# Fitting a nanobody to the helices of an acylphosphatase

Let us begin with an aspartate. It sat on a helix, its negative charge right beside a patch of hydrophobic side chains, on our target: the acylphosphatase of a Candidatus Woesearchaeota archaeon.

The target sequence: MKTEKTVKILVKGKVQGVFFRANVRKKALELGLVGYAKNLENGDVEVVAQGGGAAILALEDFIRSSPGASAVEEMSRMEHAGAFSSFDAY

The starting nanobody: QVQLVETGGGLVQPGGSLRLSCTASGFDLRRSLATWYRQAPGKQRELVAVIGKNQGRGNYTDSVRGRFTISRDNTKNMVYLQMNSLKPEDTAVYYCNVTSESSWGQGTQVTVSS

The predicted pose of the binder on its target:
């Protein structure tokens, strides 16, 4: 029975140029998640995470805590799809 | 400085139970979700369970759902893992943590063997 989930999280705030994607990648790898964290042209970061529901909840909590020098102002979550073998930052 | 101390591990037969405890110092557990991880010999550390900042419902990986229960006592700055119906594949060093932290304690060894 498959319980793997994929979510897309759009993160707004002071989240570019502050090592946010690198911090998210490090935590995601610790949690055993695959996906990516990507800077968007509008200043947001798009985070796609695939893995267990508990791990995704933990990653969301990490992001909400404004890791490092970031200041997360909004997060929105949606179901997503895709196949990933690593967690990348770009 | 955050310090995490895990206790309660031991040797138990398949089908048995253990209760692990985690004491945090230098950190207020109310600031983050609390987590348990485990690391079996030769494997990477893996997430086992997560619980919200307040006492509430836990979330679990498939391999332990229905058998393990995570809980917390914020007044004592403690996190627990009740492990029931233990299997040999649960043998590992168990670590507690919080989502905001990447430092690790020494862990507590759980060995399930007949």
């Amino acid at each position: 029975m498959k319980t793997e989930k994929t979510v897309k999280i759009l993160v707004k705030g002071k989240v570019q140029g502050v090592f946010f994607r690198a911090n998210v990648r490090k935590k995601a790898l610790e949690l055993g998640l695959v996906g990516y964290a990507k800077n968007l042209e509008n200043g947001d970061v798009e985070v796609v995470a695939q893995g267990g529901g508990a791990a995704i909840l933990a990653l969301e909590d990490f992001i909400r805590s404004s890791p490092g020098a970031s200041a997360v102002e909004e997060m929105s979550r949606m179901e997503h799809a895709g196949a990933f073998s690593s967690f990348d930052a770009y | 400085q955050v310090q995490l101390v895990e206790t309660g591990g031991g040797l138990v037969q398949p089908g048995g139970s253990l209760r692990l405890s985690c004491t945090a110092s230098g950190f207020d557990l109310r600031r983050s979700l609390a987590t348990w991880y485990r690391q079996a010999p030769g494997k990477q550390r893996e997430l086992v369970a997560v619980i919200g900042k307040n006492q509430g419902r836990g979330n679990y990986t498939d391999s332990v759902r229905g058998r393990f229960t995570i809980s917390r006592d914020n007044t004592k700055n403690m996190v627990y893992l009740q492990m029931n119906s233990l299997k040999p594949e649960d043998t590992a060093v168990y670590y507690c943590n919080v989502t905001s932290e990447s430092s690790w304690g020494q862990g507590t060894q759980v060995t399930v063997s007949s």

Every structure here was predicted and every outcome came from comparing computed interfaces, with nothing measured at the bench.

That aspartate was the target's Asp61, and around it gathered the binder's Leu33 in CDR1, Lys53 in CDR2 and Thr99 in CDR3. The binder's framework also took part, with Tyr37 and Trp104 against target Glu30, and Leu47 against target Leu31, Ala54 and Ala55. Residues are numbered sequentially along each chain, not by an antibody scheme.

## Thr99Val

We start in CDR3, where binder Thr99 became valine. The threonine had rested against target Ala58 and Asp61, hydrogen bonded to that aspartate and made a backbone hydrogen bond with target Lys27. The variant was a far poorer predicted binder and was dropped. It had no reliable placement on the target. Valine is nearly threonine's shape without the hydroxyl, so in this setting Asp61 may have been left short of a polar partner.

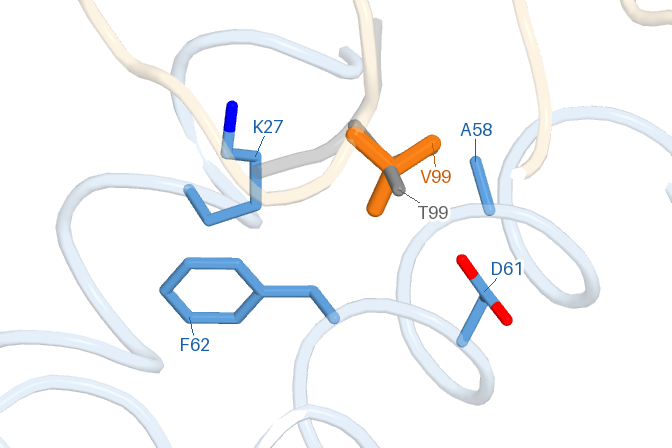
Thr99Val beside target Lys27, Ala58, Asp61 and Phe62, with the old side chain gray, the new one orange and target residues blue. Here and below, any dashes link polar atoms that lie close in one sampled model; the discussion ignores those that don't recur across predictions.

## Gly58Phe

Gly58, in the binder's CDR2, had no lasting contact with the target and was changed to phenylalanine. The predicted effect was strongly negative, and the starting design stayed. The complex became too uncertain for its contacts to tell us why.

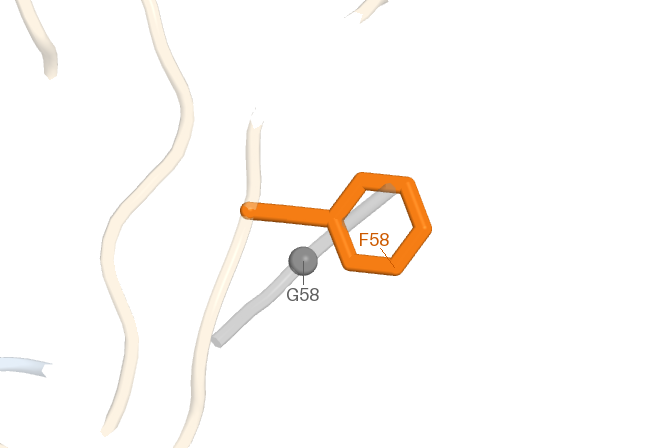
Gly58Phe, with no target residue near enough to draw.

## Leu33Tyr

Binder Leu33, which lay against target Asp61 and made a backbone hydrogen bond with it, was replaced by tyrosine. This was predicted to diminish binding greatly, and it was not kept. No dependable binding arrangement emerged, perhaps because the ring was too bulky for the space beside the helix.

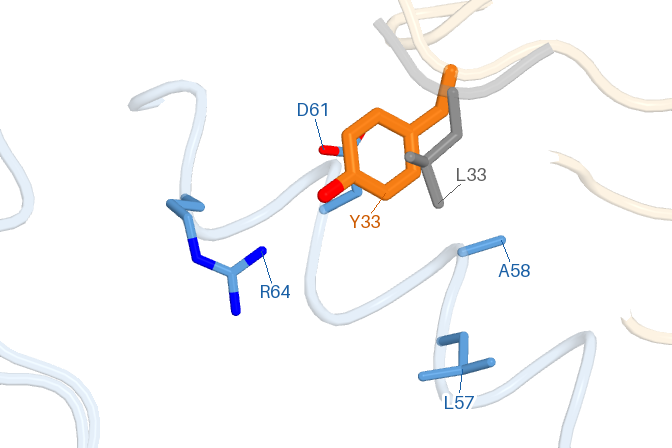
Leu33Tyr laid onto the earlier design's pose, near target Leu57, Ala58, Asp61 and Arg64.

## Arg31Gly and Leu33Thr

Here the binder's Leu33, the neighbour of target Asp61, became threonine, while its Arg31, with no regular target partner, became glycine. Together they made a much poorer predicted binder, and the pair was set aside. The nanobody's position was unresolved. Glycine could have loosened CDR1, but we cannot assign the loss to either mutation.

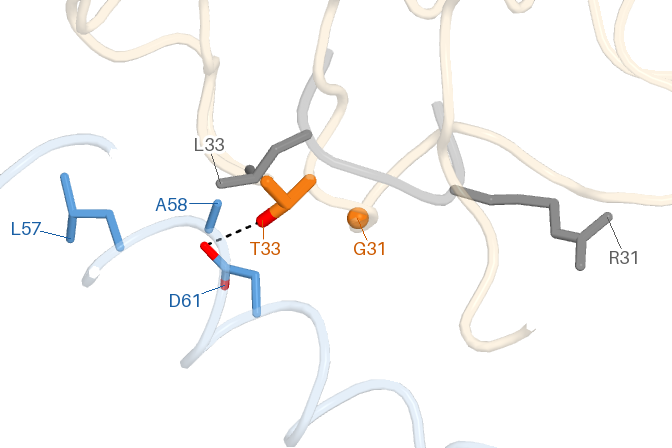
Leu33Thr and Arg31Gly, with target Leu57, Ala58 and Asp61.

## Leu33Ile and Glu101Asp

Next, isoleucine replaced binder Leu33 beside target Asp61, and aspartate replaced Glu101, a CDR3 residue with a backbone hydrogen bond to target Lys27. The predicted effect was heavily negative, leaving the starting design in place. Without a credible complex, the roles of the two mutations could not be told apart.

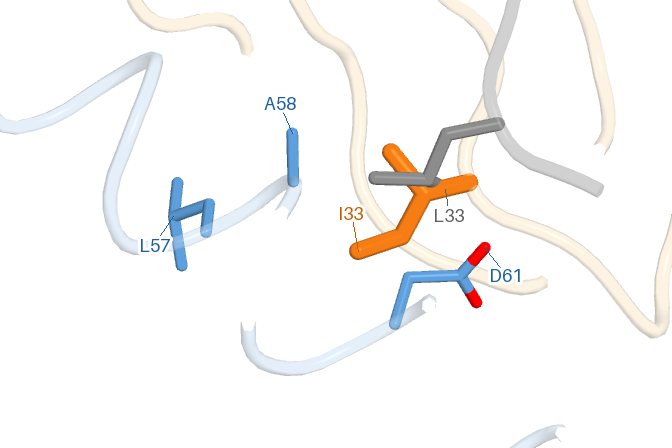
Leu33Ile, with target Leu57, Ala58 and Asp61.

## Leu33Ile

What about Leu33Ile alone, at that same contact with target Asp61? It too was predicted to diminish binding sharply and was discarded. The nanobody again lacked a clear placement, so Glu101Asp was not needed for such a loss. Moving a nonpolar branch nearer the backbone may have crowded the aspartate without offering it a hydrogen bond.

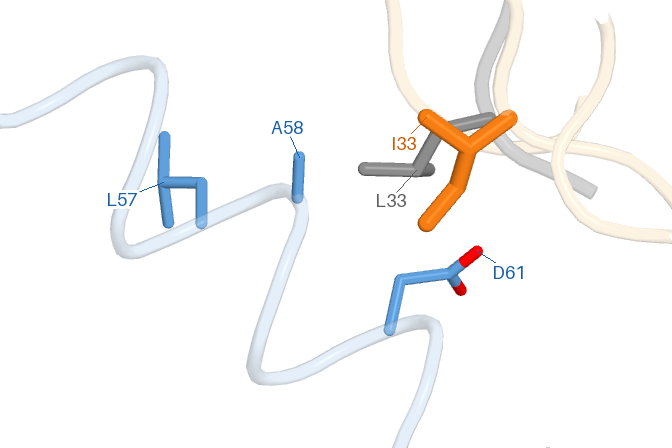
Leu33Ile superimposed on the earlier design's pose, beside target Leu57, Ala58 and Asp61.

## Leu33Thr and Thr99Val

This variant combined Leu33Thr with Thr99Val. Both original binder residues had touched target Asp61, and Thr99 had also reached target Lys27 and Ala58. The result was a better predicted binder, and it became the best design so far.

Thr33 now hydrogen bonded to Asp61 and packed against it. Val99 kept the backbone bond to Lys27 and lay against target Ala58, Asp61 and, newly, Phe62. Elsewhere, binder Val50 reached target Ala58, while binder Ser102 lost its hydrogen bond to target Glu30.

Notice that each mutation had already appeared in a losing variant. A plausible reading is that the hydroxyl serving Asp61 moved from position 99 to 33, freeing 99 to be hydrophobic.

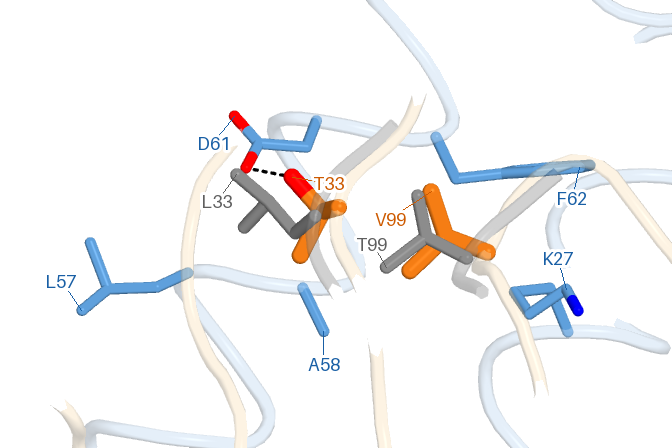
Leu33Thr and Thr99Val among target Lys27, Leu57, Ala58, Asp61 and Phe62.

## Gln55Pro

On that new background, proline replaced Gln55, a CDR2 residue without a persistent target contact. Predicted binding was essentially unchanged, and glutamine stayed. Proline did not engage the target either, though binder Asp62 regained its packing against target Thr3. The loop apparently tolerated a stiffer residue here.

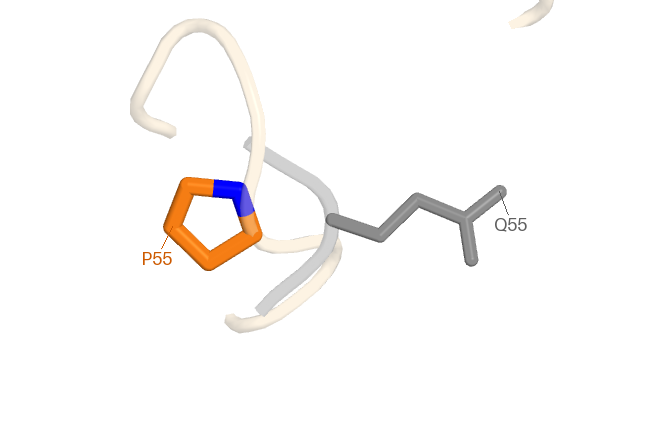
Gln55Pro, with no target residue within drawing distance.

## Val99His

Binder Val99, backbone bonded to target Lys27 and nestled against Ala58, Asp61 and Phe62, was changed to histidine. A far poorer predicted binder resulted, so valine was retained. There was no trustworthy complex to inspect, but a larger, polar ring probably suited this snug spot badly.

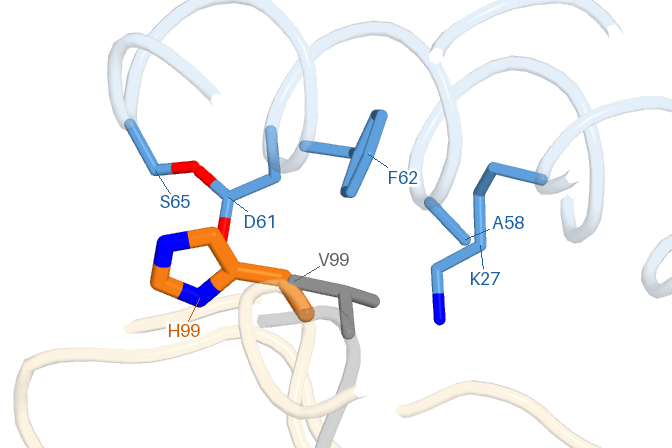
Val99His, with target Lys27, Ala58, Asp61, Phe62 and Ser65.

## Ala34Met

Ala34, in the binder's CDR1, made no sustained target contact and was mutated to methionine. The predicted effect was positive, and Met34 joined the best design so far. It made no such contact either, so the interface did not explain the gain. It might have improved packing within the nanobody next to Thr33.

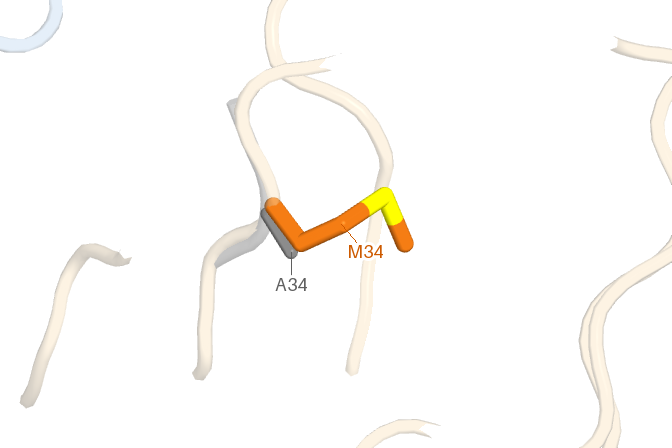
Ala34Met, with no target residue close enough to show.

## Lys53Ala

Alanine then replaced binder Lys53, which had formed a salt bridge with target Asp61 at the start but by now had no stable partner. The predicted effect was about neutral, and lysine remained. Alanine also stayed off the target, and binder Val50 lost its contact with target Ala58. The lysine's charge seemed dispensable at this stage.

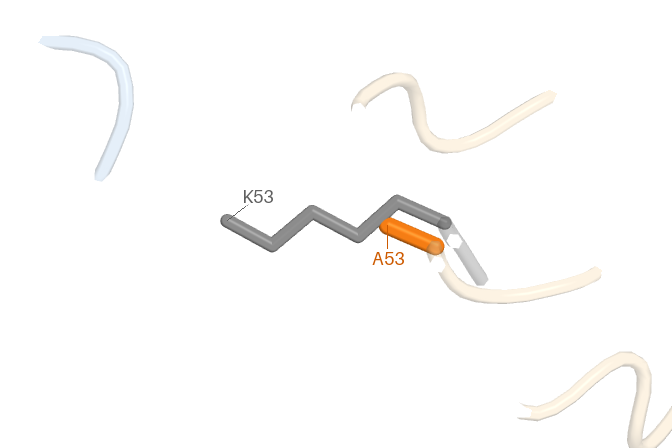
Lys53Ala, with no target residue near enough to appear.

## Asp28Thr and Ser102Thr

Threonine went into two binder positions: Asp28, which had no settled target contact, and Ser102, which only grazed target Lys26, Lys27 and Glu30. The pair was predicted to diminish binding and was left behind. Thr28 remained unengaged, Thr102 brushed Lys26 and Glu30, and binder Val99's packing against target Asp61 reappeared. These small shifts neither explained the loss nor singled out a mutation.

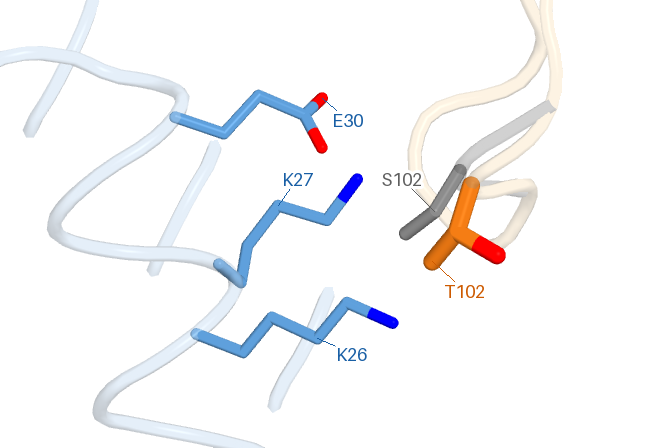
Ser102Thr near target Lys26, Lys27 and Glu30.

## Thr33Val and Glu101Asp

Binder Thr33, hydrogen bonded to target Asp61, became valine, and binder Glu101, backbone bonded to target Lys27, became aspartate. This was a poorer predicted binder, and neither mutation went forward. Asp101 preserved the backbone bond, whereas Val33 touched Asp61 without hydrogen bonding to it. That made the missing hydroxyl a suspect, though a double mutation could not settle it.

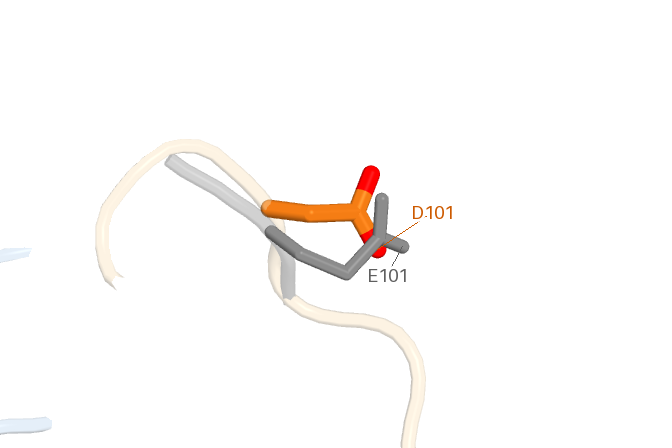
Glu101Asp, with no target residue close enough to be drawn.

## Thr33Val

Now take Thr33Val alone, replacing the same hydrogen bond partner of target Asp61. The predicted effect was large and negative, so threonine stayed. Val33 again offered only packing. Binder Val99 lost touch with target Phe62, and a restored salt bridge from binder Lys53 to Asp61 did not compensate.

Because valine and threonine are so alike in shape, this pointed to the hydroxyl. The milder loss in the previous variant suggested that Glu101Asp had cushioned it.

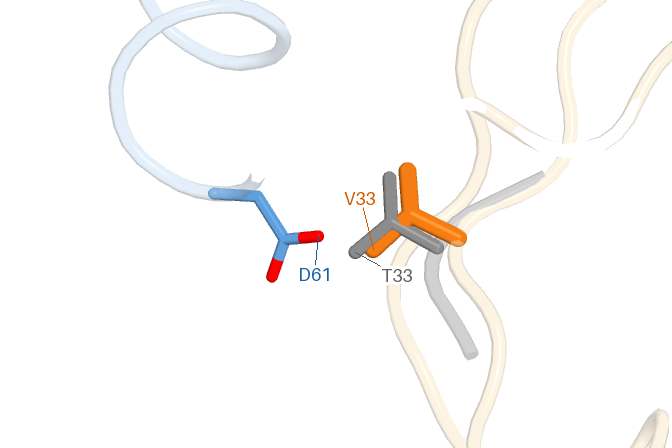
Thr33Val next to target Asp61.

## Thr33Lys and Ser100Glu

Lysine took the place of binder Thr33 at target Asp61, and glutamate replaced binder Ser100, which had lightly touched target Lys27, Phe62 and Ser65. These mutations were predicted to diminish binding severely and were not adopted. No convincing complex formed. On paper the new charges complemented Asp61 and Lys27, but either long side chain may have lacked room, and the hydroxyl at 33 was gone.

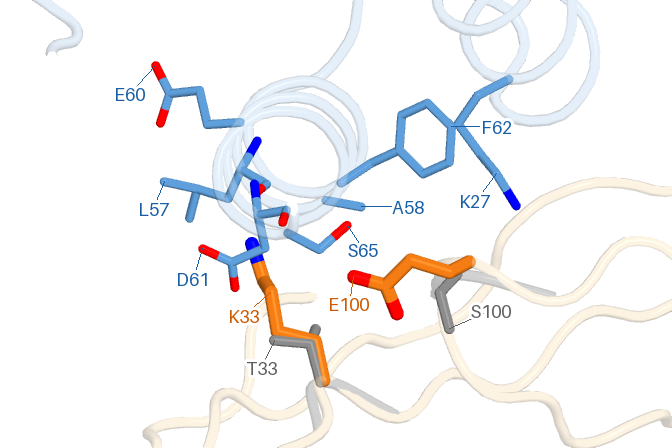
Thr33Lys and Ser100Glu laid onto the earlier design's pose, with target residues including Lys27, Asp61, Phe62 and Ser65.

## Gly58Phe with Thr33, Met34 and Val99 in place

Binder Gly58, still without a lasting target contact, was again changed to phenylalanine. This time the mutation was predicted to boost binding, and it was kept.

The ring itself only skimmed target Leu57. Around it, however, binder Val50 and Arg57 gained packing against that leucine as binder Asn59 gave it up, and Arg57 formed a salt bridge with target Glu60. Phenylalanine probably acted by reshaping CDR2, a change that seemed useful only with the intervening mutations present.

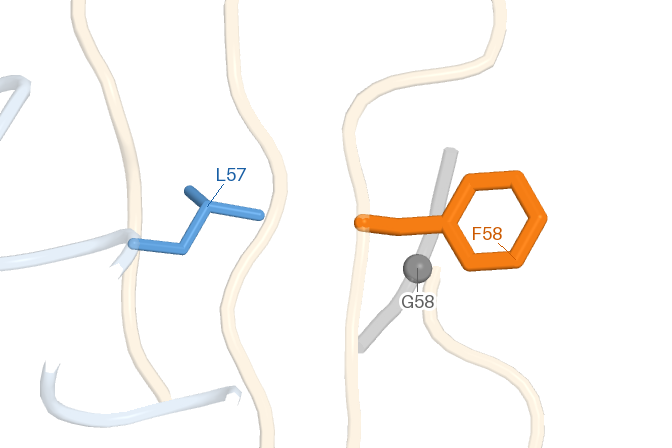
Gly58Phe beside target Leu57.

## The resulting design and what the target wants

The overall best design carried Leu33Thr, Ala34Met, Gly58Phe and Thr99Val. It was a far better predicted binder than the start, with a confidently modelled interface.

Its sequence: QVQLVETGGGLVQPGGSLRLSCTASGFDLRRSTMTWYRQAPGKQRELVAVIGKNQGRFNYTDSVRGRFTISRDNTKNMVYLQMNSLKPEDTAVYYCNVVSESSWGQGTQVTVSS

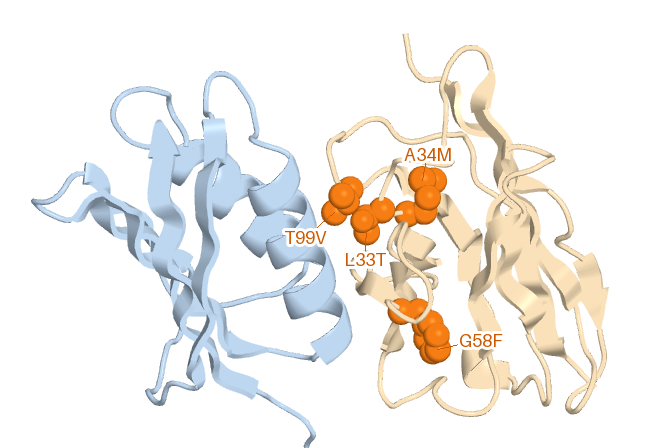
The whole final complex, with the target pale blue, the binder pale orange and side chains that differ from the start as orange spheres.

So what should we take away? The predictions favored a small hydrogen bond donor for target Asp61, best supplied by binder Thr33, paired with a compact hydrophobic valine at 99 against target Ala58 and Phe62. They also favored Met34 and, in that setting, Phe58, both apparently acting indirectly.

Around this centre, binder Leu47 and Val50 covered the target's hydrophobic Leu31, Ala54, Ala55, Leu57 and Ala58. Binder Arg57 offered positive charge to target Glu60 and Asp61, despite the nearby target Arg64. The binder's aromatic Tyr37 and Trp104 met target Glu30, and CDR3 made backbone hydrogen bonds with target Lys27. Most of these supporting positions were never varied, so their preferences remained untested.

The predictions disfavored leaving Asp61 without a hydroxyl partner, and variants with bulky or long side chains at binder positions 33 or 99. Above all, they favored choosing those two positions together, one small and polar, the other small and hydrophobic.